# Antibody Fv variants against a DUF6471 domain-containing protein

The target was a DUF6471 domain-containing protein from Sphingomonadaceae.

Target sequence: MADTEWEAKVKGLLKAELKRRNVSYAQLVEKLAAVGVVDSEPNIRNKLSRGKFTAVFLIQCLEAIGASSLRLSDG

Starting Fv, with VH and VL each numbered sequentially: VH: QITLKESGPTLVKPTQTLTLTCTFSGFSLSNSRNGVSWIRQPPGKALEWLASIFVGDKQINNPSLKSRLTVTKDTSKNQVVLTMTNMDPVDTATYYCARVIRLFLGKPALDVWGQGTLVTVSS VL: DIQMTQSPSSLSTSVGDRVTITCRASQGIYNFLAWYQQKPGKAPKLLIYAADSLESGVASRFSGSGSGTDFTFTISSLQPEDVATYFCQQNYLFPWTFGQGTKLEIK

Backbone model:
């Protein structure tokens, strides 16, 4: 089974926010630790490669990098 | 009330290993909102962050000192221990431990500090 | 590493005056910035977090503003007990780093 268009969209959104903020996966592990979330670089890499992470994980990442919003469309 | 206190030797010789203990009360490292950081300040100079430890077992260390620093915790005793190897006179500073608290939307802050302990490194 | 540059390095002014201290980050840190007060021989005290949020129990004459790279700390009306050194600190990326400090004195 190929990834759905939805999985591709959600991983693309999160990757774009990380890139815009110049946050590496290693740095994301540290930022998540600072907000009480324990994860690892291999787990993060796997989640972001597959696009099959939870909404909770998405929110934790956005909070850790200081995002106040997430744009779902190009417009 | 939240308090932290640094304890350990105040005089060490060059090449020796420094061990400092932060004993705290009023919060727990089992709570994911809390962490502890070690910060030092050479006399008359800027503050330098050394390391932090949180609810997970992973320490985060200043890369400029990476191989010299070890931070451990004993959550049941409300203690965090800093070990710093190969001390040198340039490491003379006041050493503080401070609580890291997750405030609004994941923006941490060092909201309560210990009184600090001056560690002098000299022959 | 993110470098934090404060200005001025020292200043001397009168009770009742408005005091402004600036802090510049070497790269964007959004609002991941805190301000601390340190009196001689004492530990730092948190005044402002998230660039503009006043810590509980801190007098309302203290305020902060800015985002990105340029930040300002203000004392609206200087009081005698405000004589101290003030530091900014970024907590966006590790290693967390502090400004060099601004020594505030009263004429």
């Amino acid at each position: 089974m190929a990834d759905t268009e939805w999985e591709a969209k959600v991983k693309g959104l999160l990757k774009a926010e990380l890139k815009r903020r110049n946050v590496s996966y290693a740095q994301l592990v540290e930022k998540l630790a600072a907000v009480g979330v324990v994860d690892s670089e291999p787990n993060i890499r796997n989640k972001l490669s597959r696009g099959k992470f939870t909404a909770v994980f998405l929110i934790q990442c956005l909070e850790a990098i200081g995002a106040s919003s997430l744009r779902l469309s190009d417009g | 009330q939240i308090t932290l206190k640094e304890s350990g030797p105040t005089l060490v010789k060059p090449t020796q290993t420094l061990t400092l203990t932060c004993t705290f009360s009023g919060f727990s490292l089992s709570n994911s909102r809390n962490g502890v950081s070690w910060i030092r300040q050479p006399p008359g100079k800027a503050l330098e962050w050394l390391a932090s430890i949180f609810v997970g077992d992973k320490q985060i260390n200043n890369p400029s000192l990476k191989s010299r620093l070890t931070v451990t915790k004993d959550t049941s005793k409300n203690q965090v221990v800093l070990t710093m190897t190969n001390m040198d006179p340039v490491d003379t500073a006041t050493y503080y431990c401070a609580r890291v608290i997750r405030l609004f939307l994941g923006k941490p802050a060092l909201d309560v500090w210990g009184q600090g302990t001056l560690v002098t490194v000299s022959s | 590493d993110i470098q934090m540059t404060q200005s001025p390095s020292s200043l001397s002014t009168s009770v009742g005056d408005r005091v402004t201290i600036t802090c510049r980050a070497s790269q964007g840190i959004y609002n991941f910035l805190a301000w601390y007060q340190q009196k001689p021989g004492k530990a730092p005290k948190l005044l402002i977090y998230a660039a503009d949020s006043l810590e509980s129990g801190v007098a309302s004459r203290f305020s902060g503003s800015g985002s990105g790279t340029d930040f300002t700390f203000t004392i609206s009306s200087l009081q005698p007990e405000d004589v101290a050194t003030y530091f900014c600190q970024q907590n966006y990326l590790f290693p967390w780093t502090f400004g060099q400090g601004t020594k505030l004195e009263i004429k």

All structures and outcomes came from comparing computed models of the complex, and none was measured.

## 1. VH F54I and VH L105R

These mutations were predicted to leave the Fv binding less tightly than the starting design, which remained the template. There, VH F54 in CDR-H2 lay against the target's helical A33 and A34, while VH L105 in CDR-H3 only grazed target E63. The variant could not be placed reliably on the target. Losing an aromatic cover for the two alanines may have mattered, but its effect could not be separated from that of the added arginine.

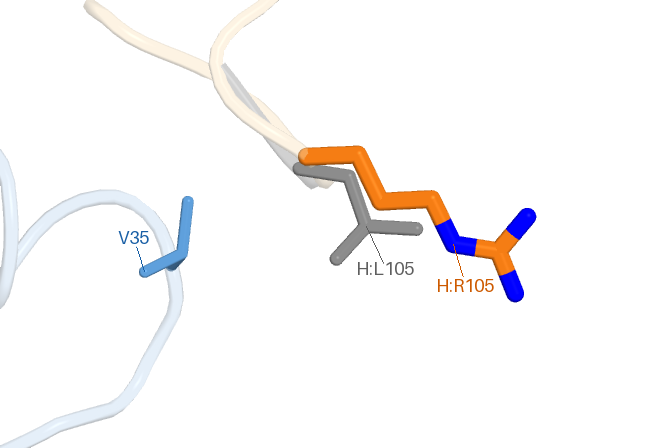
VH L105R near target V35, with the old binder overlaid on the new pose, the old side chain gray, the new one orange and the target blue. Each close-up shows one of several predicted models, with close polar atoms joined by dashes; some don't hold up in repeat predictions, and the text doesn't count them.

## 2. VH F54V and VH I60N

This variant was expected to bind less strongly, and the template was kept. Both mutations lay in CDR-H2, where VH F54 had covered target A33 and A34 and VH I60 had rested against target E30. No dependable binding geometry emerged. A smaller side chain at one site and a polar one at the other plausibly left too little nonpolar surface facing the helix.

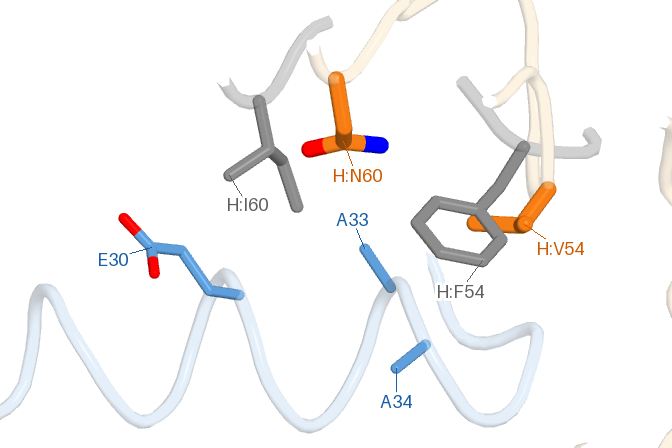
VH F54V and VH I60N with target E30, A33 and A34.

## 3. VH P108T and VL F32V

The variant behaved in the models as an improved binder and became the template. Neither proline nor threonine at VH 108, in CDR-H3, touched the target consistently. In CDR-L1, valine gave up the packing of VL F32 against target I65 and G66.

Elsewhere, VH R102 gained a hydrogen bond to the backbone of target V35, and VH L105 settled against target G66 and S68, while VL Y92 and VL F94 lost packing with target K31 and A34, respectively. Removing proline's backbone constraint may have let CDR-H3 seat better, although this pair did not isolate either mutation.

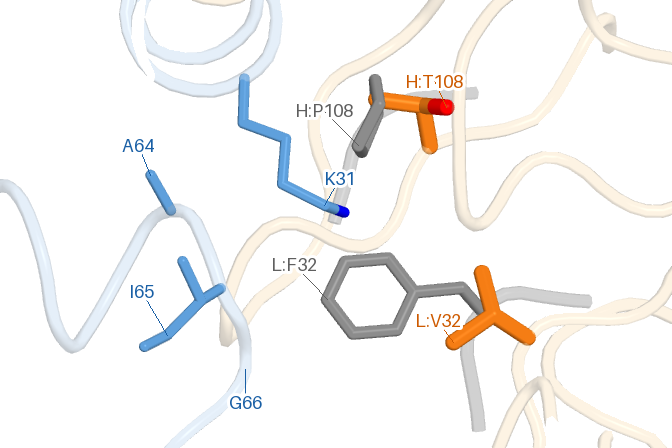
VL F32V and VH P108T with target K31, A64, I65 and G66.

## 4. VH R102A and VH F104Y

The predicted verdict on this CDR-H3 pair was improved binding, and both mutations were carried forward. Alanine at VH 102 kept the packing against target V35 but lost arginine's hydrogen bond to that residue's backbone. VH 104 only brushed target E63 with either ring, and VL Y92 regained its packing against target K31. A methyl group thus seemed sufficient beside target V35, perhaps avoiding the cost of confining a long, charged side chain, but the gain could not be assigned to either mutation alone.

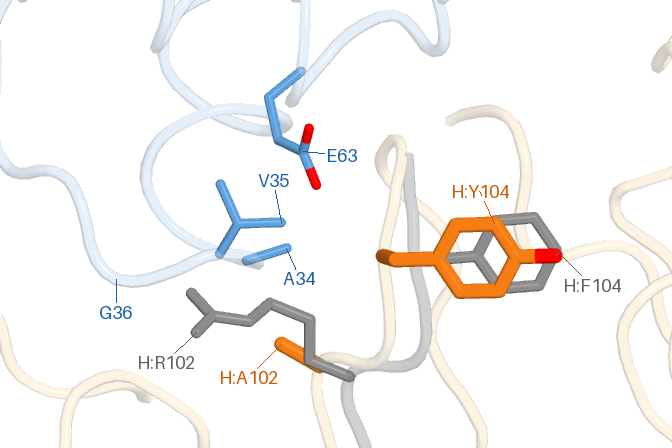
VH R102A and VH F104Y with target A34, V35, G36 and E63.

## 5. VH T108P and VL Y30F

These mutations were predicted to leave the Fv binding far less tightly and were not retained. VL 30 lay against target R21 with or without its hydroxyl. Proline removed the faint contact of VH T108 with target A34, and VH L105 lost its backbone hydrogen bond to target E63. This fitted the idea that proline restricted CDR-H3 unfavorably, although a role for the tyrosine hydroxyl remained possible.

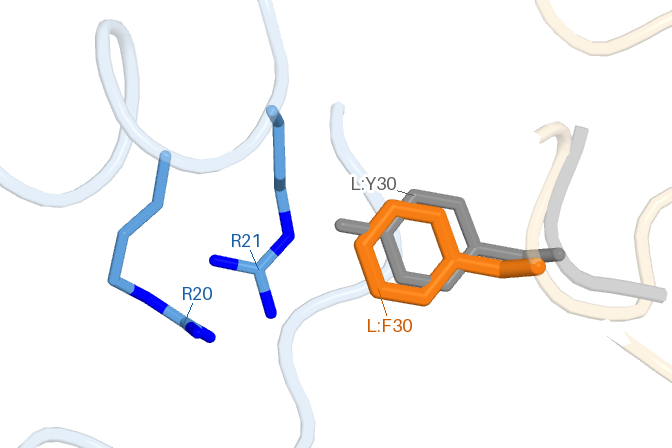
VL Y30F with target R20 and R21.

## 6. VH S32L and VH G56I

This variant was expected to bind less strongly and was set aside. VH S32 in CDR-H1 had fitted against target G36, whereas leucine only skimmed target A34 and G36. At VH 56, isoleucine replaced a marginal contact with packing against target G36 and V38, and VL Q27 gained a hydrogen bond to target N22. However, VH F54, V55 and A102 lost their packing with target A33, G36 and V35, respectively. The added bulk probably displaced neighbors that had already fitted well.

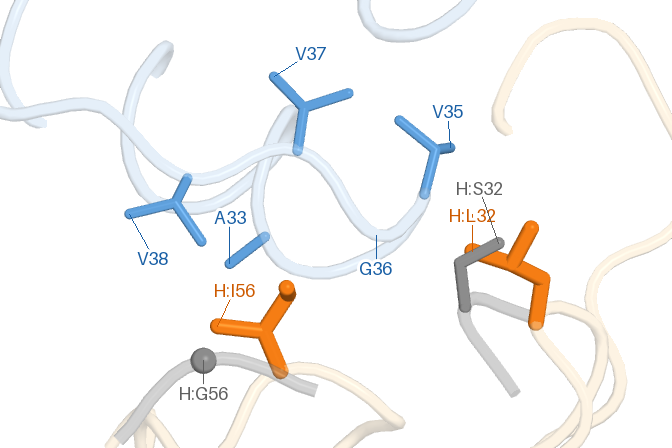
VH G56I and VH S32L with target A33, V35, G36, V37 and V38.

## 7. VH G106M

Variant VH G106M behaved in the models as a severely compromised binder, so glycine was kept. VH G106 had formed a backbone-to-backbone hydrogen bond with target E63. Methionine exchanged this for packing against target A64, I65 and G66, while VH A102 and VL Y92 lost packing with target V35 and K31. Lacking a side chain, glycine probably allowed a close approach of the two backbones that the new packing could not replace.

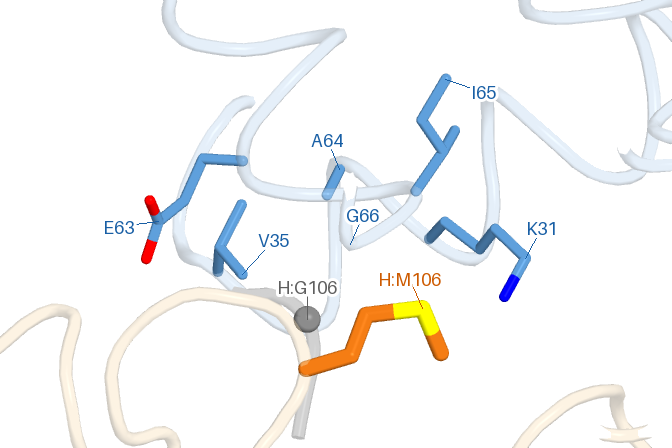
VH G106M with target K31, V35 and E63 through G66.

## 8. VH L105R and VH G106T

The computed verdict on this pair was greatly worsened binding, and the template stood. Both original residues had hydrogen-bonded to target E63 through their backbones, and VH L105 had also lain against target G66 and S68. The variant's position on the target was uncertain, so its contacts could not be read. A charged side chain followed by a β-branched one may have disrupted this closely fitted stretch of CDR-H3.

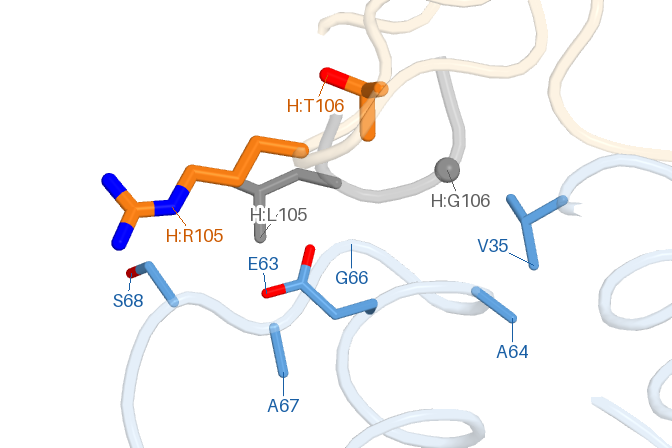
VH L105R and VH G106T with target V35, E63, A64 and G66 through S68.

## 9. VH S32D and VH F54R

These mutations were predicted to loosen binding greatly and were dropped. VH D32 still met target G36, and VH R54 still covered target A33 and A34. However, VH V55 and A102 lost packing with target G36 and V35, while VL L93 gained contacts with target N22 and V23, and VL F94 with target A26. Placing charges against small, uncharged residues probably carried a desolvation cost that the extra VL contacts did not repay.

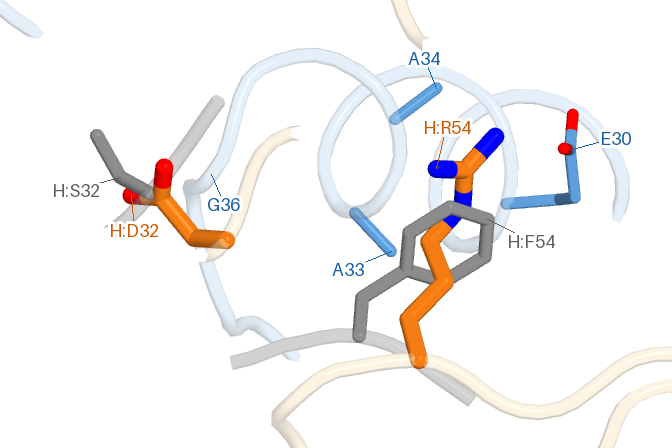
VH F54R and VH S32D with target E30, A33, A34 and G36.

## 10. VH Y104F and VH L105G

This variant was expected to bind far less strongly, and the template was unchanged. VH 104 remained at the margin of target E63. Glycine at VH 105 preserved the backbone hydrogen bond to target E63 but lost leucine's packing against target G66 and S68. That loss, perhaps with greater loop flexibility, was the likelier cause, although the two mutations were not tested separately.

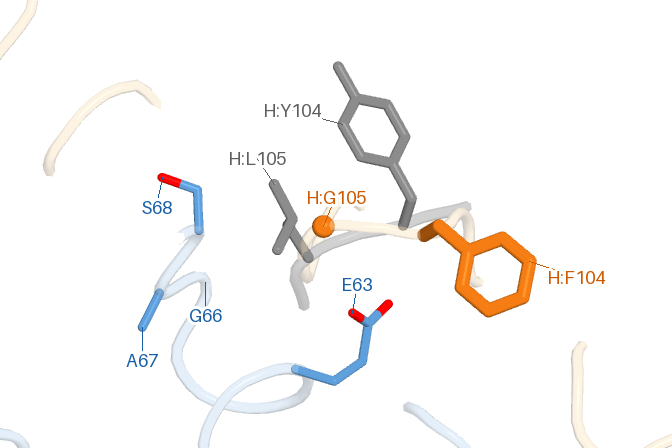
VH L105G and VH Y104F with target E63, G66, A67 and S68.

## 11. VH I60N

Variant VH I60N was modelled as a much poorer binder and was not kept. Asparagine maintained contact with target E30 and added a hydrogen bond to it. VL F94 also gained a backbone hydrogen bond to target Q27, while VL Y92 lost packing with target K31. Isoleucine may have better suited the aliphatic part of the glutamate, and the new hydrogen bonds may have offered little over those made with water.

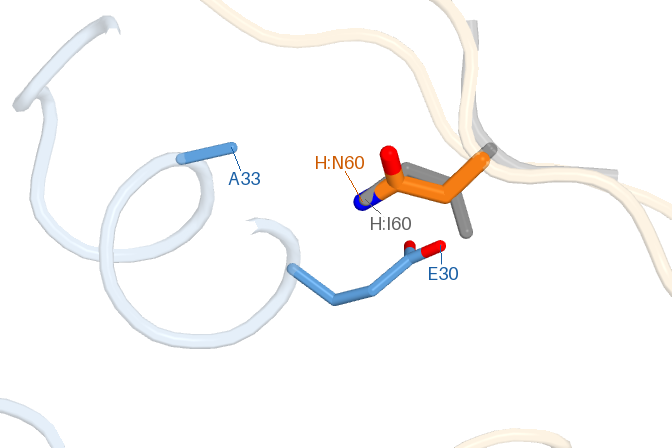
VH I60N with target E30 and A33.

## 12. VH F54N and VL Y92E

The predicted verdict on this pair was much weaker binding, and both aromatic residues were retained. VH F54 had covered target A33 and A34. VL Y92 in CDR-L3 had hydrogen-bonded to the backbone of target R21 and engaged target K31 through both packing and a backbone hydrogen bond. The variant gave no trustworthy pose. Replacing a ring on each chain with a smaller polar group probably weakened two anchors at once.

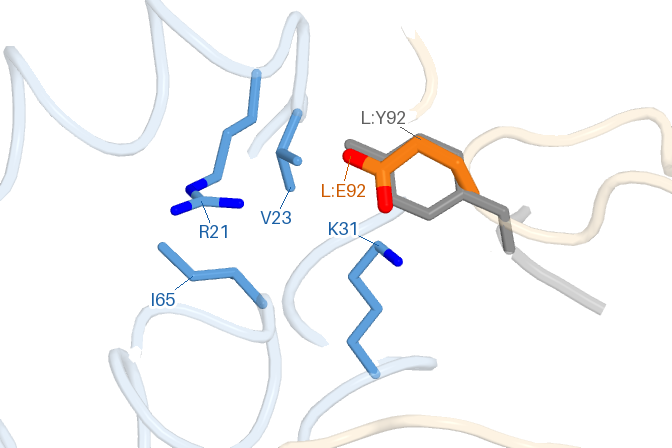
VL Y92E with target R21, V23, K31 and I65.

## 13. VH F54M and VH V55Q

These mutations were computed to leave the Fv binding far less tightly and were discarded. Methionine reached target A34 but no longer covered target A33, and glutamine only grazed target G36, where valine had packed. VH K58 gained contact with target V29, but VH A102 and VL Y92 lost packing with target V35 and K31. Flexible side chains apparently failed to reproduce the fit of the original pair.

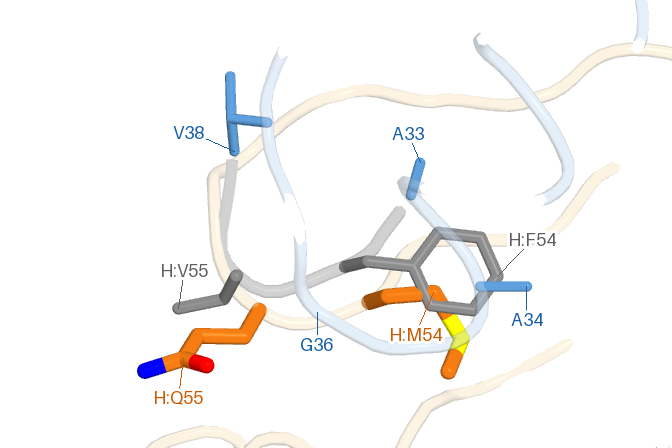
VH F54M and VH V55Q with target A33, A34, G36 and V38.

## 14. VL V32F

The VL V32F variant was expected to bind more strongly and became the template. Valine had made no consistent target contact, whereas the restored phenylalanine reached target G66. Glycine leaves the backbone exposed, which can suit a flat ring. Because this single mutation favored phenylalanine, the gain in variant 3 was more plausibly due to VH P108T than to VL F32V.

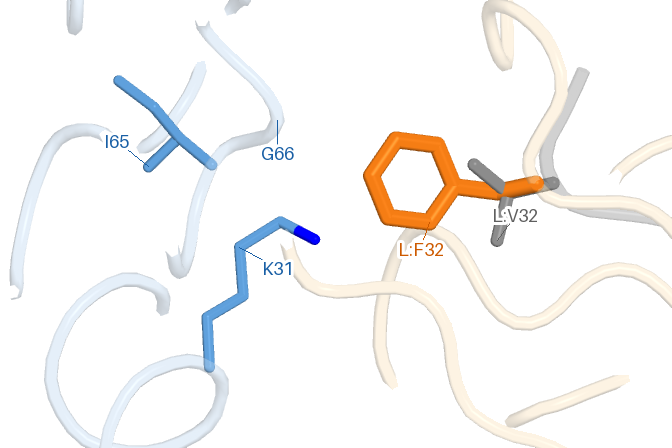
VL V32F with target K31, I65 and G66.

## 15. VH V55S

Variant VH V55S behaved in the models as a binder about equivalent to the template, which was kept. Valine's packing against target G36 faded to a light touch with serine. That contact therefore seemed to contribute little, suggesting that variant 13 suffered from losing VH F54 or accommodating glutamine more than from losing valine.

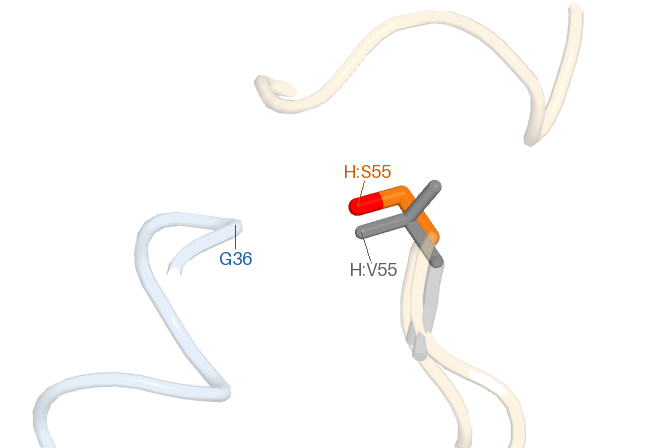
VH V55S with target G36.

## Final design and target preferences

Variant 14 was the best overall. It differed from the start by VH R102A, F104Y and P108T, had a confidently modelled interface and was predicted to bind far better.

Final sequence: VH: QITLKESGPTLVKPTQTLTLTCTFSGFSLSNSRNGVSWIRQPPGKALEWLASIFVGDKQINNPSLKSRLTVTKDTSKNQVVLTMTNMDPVDTATYYCARVIALYLGKTALDVWGQGTLVTVSS VL: DIQMTQSPSSLSTSVGDRVTITCRASQGIYNFLAWYQQKPGKAPKLLIYAADSLESGVASRFSGSGSGTDFTFTISSLQPEDVATYFCQQNYLFPWTFGQGTKLEIK

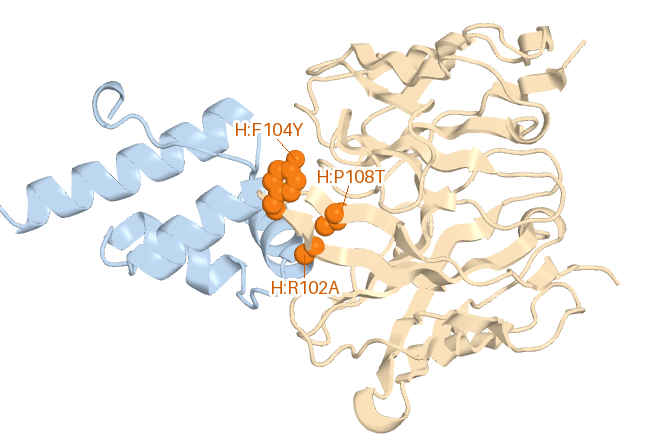
The final complex, with the target pale blue, the binder pale orange and the side chains that differ from the start as orange spheres.

The predictions favored nonpolar packing along the target helix from E30 to V35: aromatic VH F54 over target A33 and A34, aliphatic VH I60 against target E30, and small VH A102 beside target V35. Around target E63 to S68, they favored leucine at VH 105 and glycine at VH 106, both making backbone hydrogen bonds, probably helped by threonine rather than proline at VH 108. On VL, aromatic F32 suited target G66, and Y92 bridged target R21 and K31. VL Y30, L93 and F94 added packing, though their individual requirements were not established.

The models tolerated serine at VH 55. They disfavored variants that replaced VH F54, made VH 60 polar, enlarged VH 32 and 56 together, or changed VH L105 or G106, although much of this evidence came from paired mutations. New contacts did not improve predicted binding when they cost the nonpolar fit on the helix or the backbone hydrogen bonds to target E63.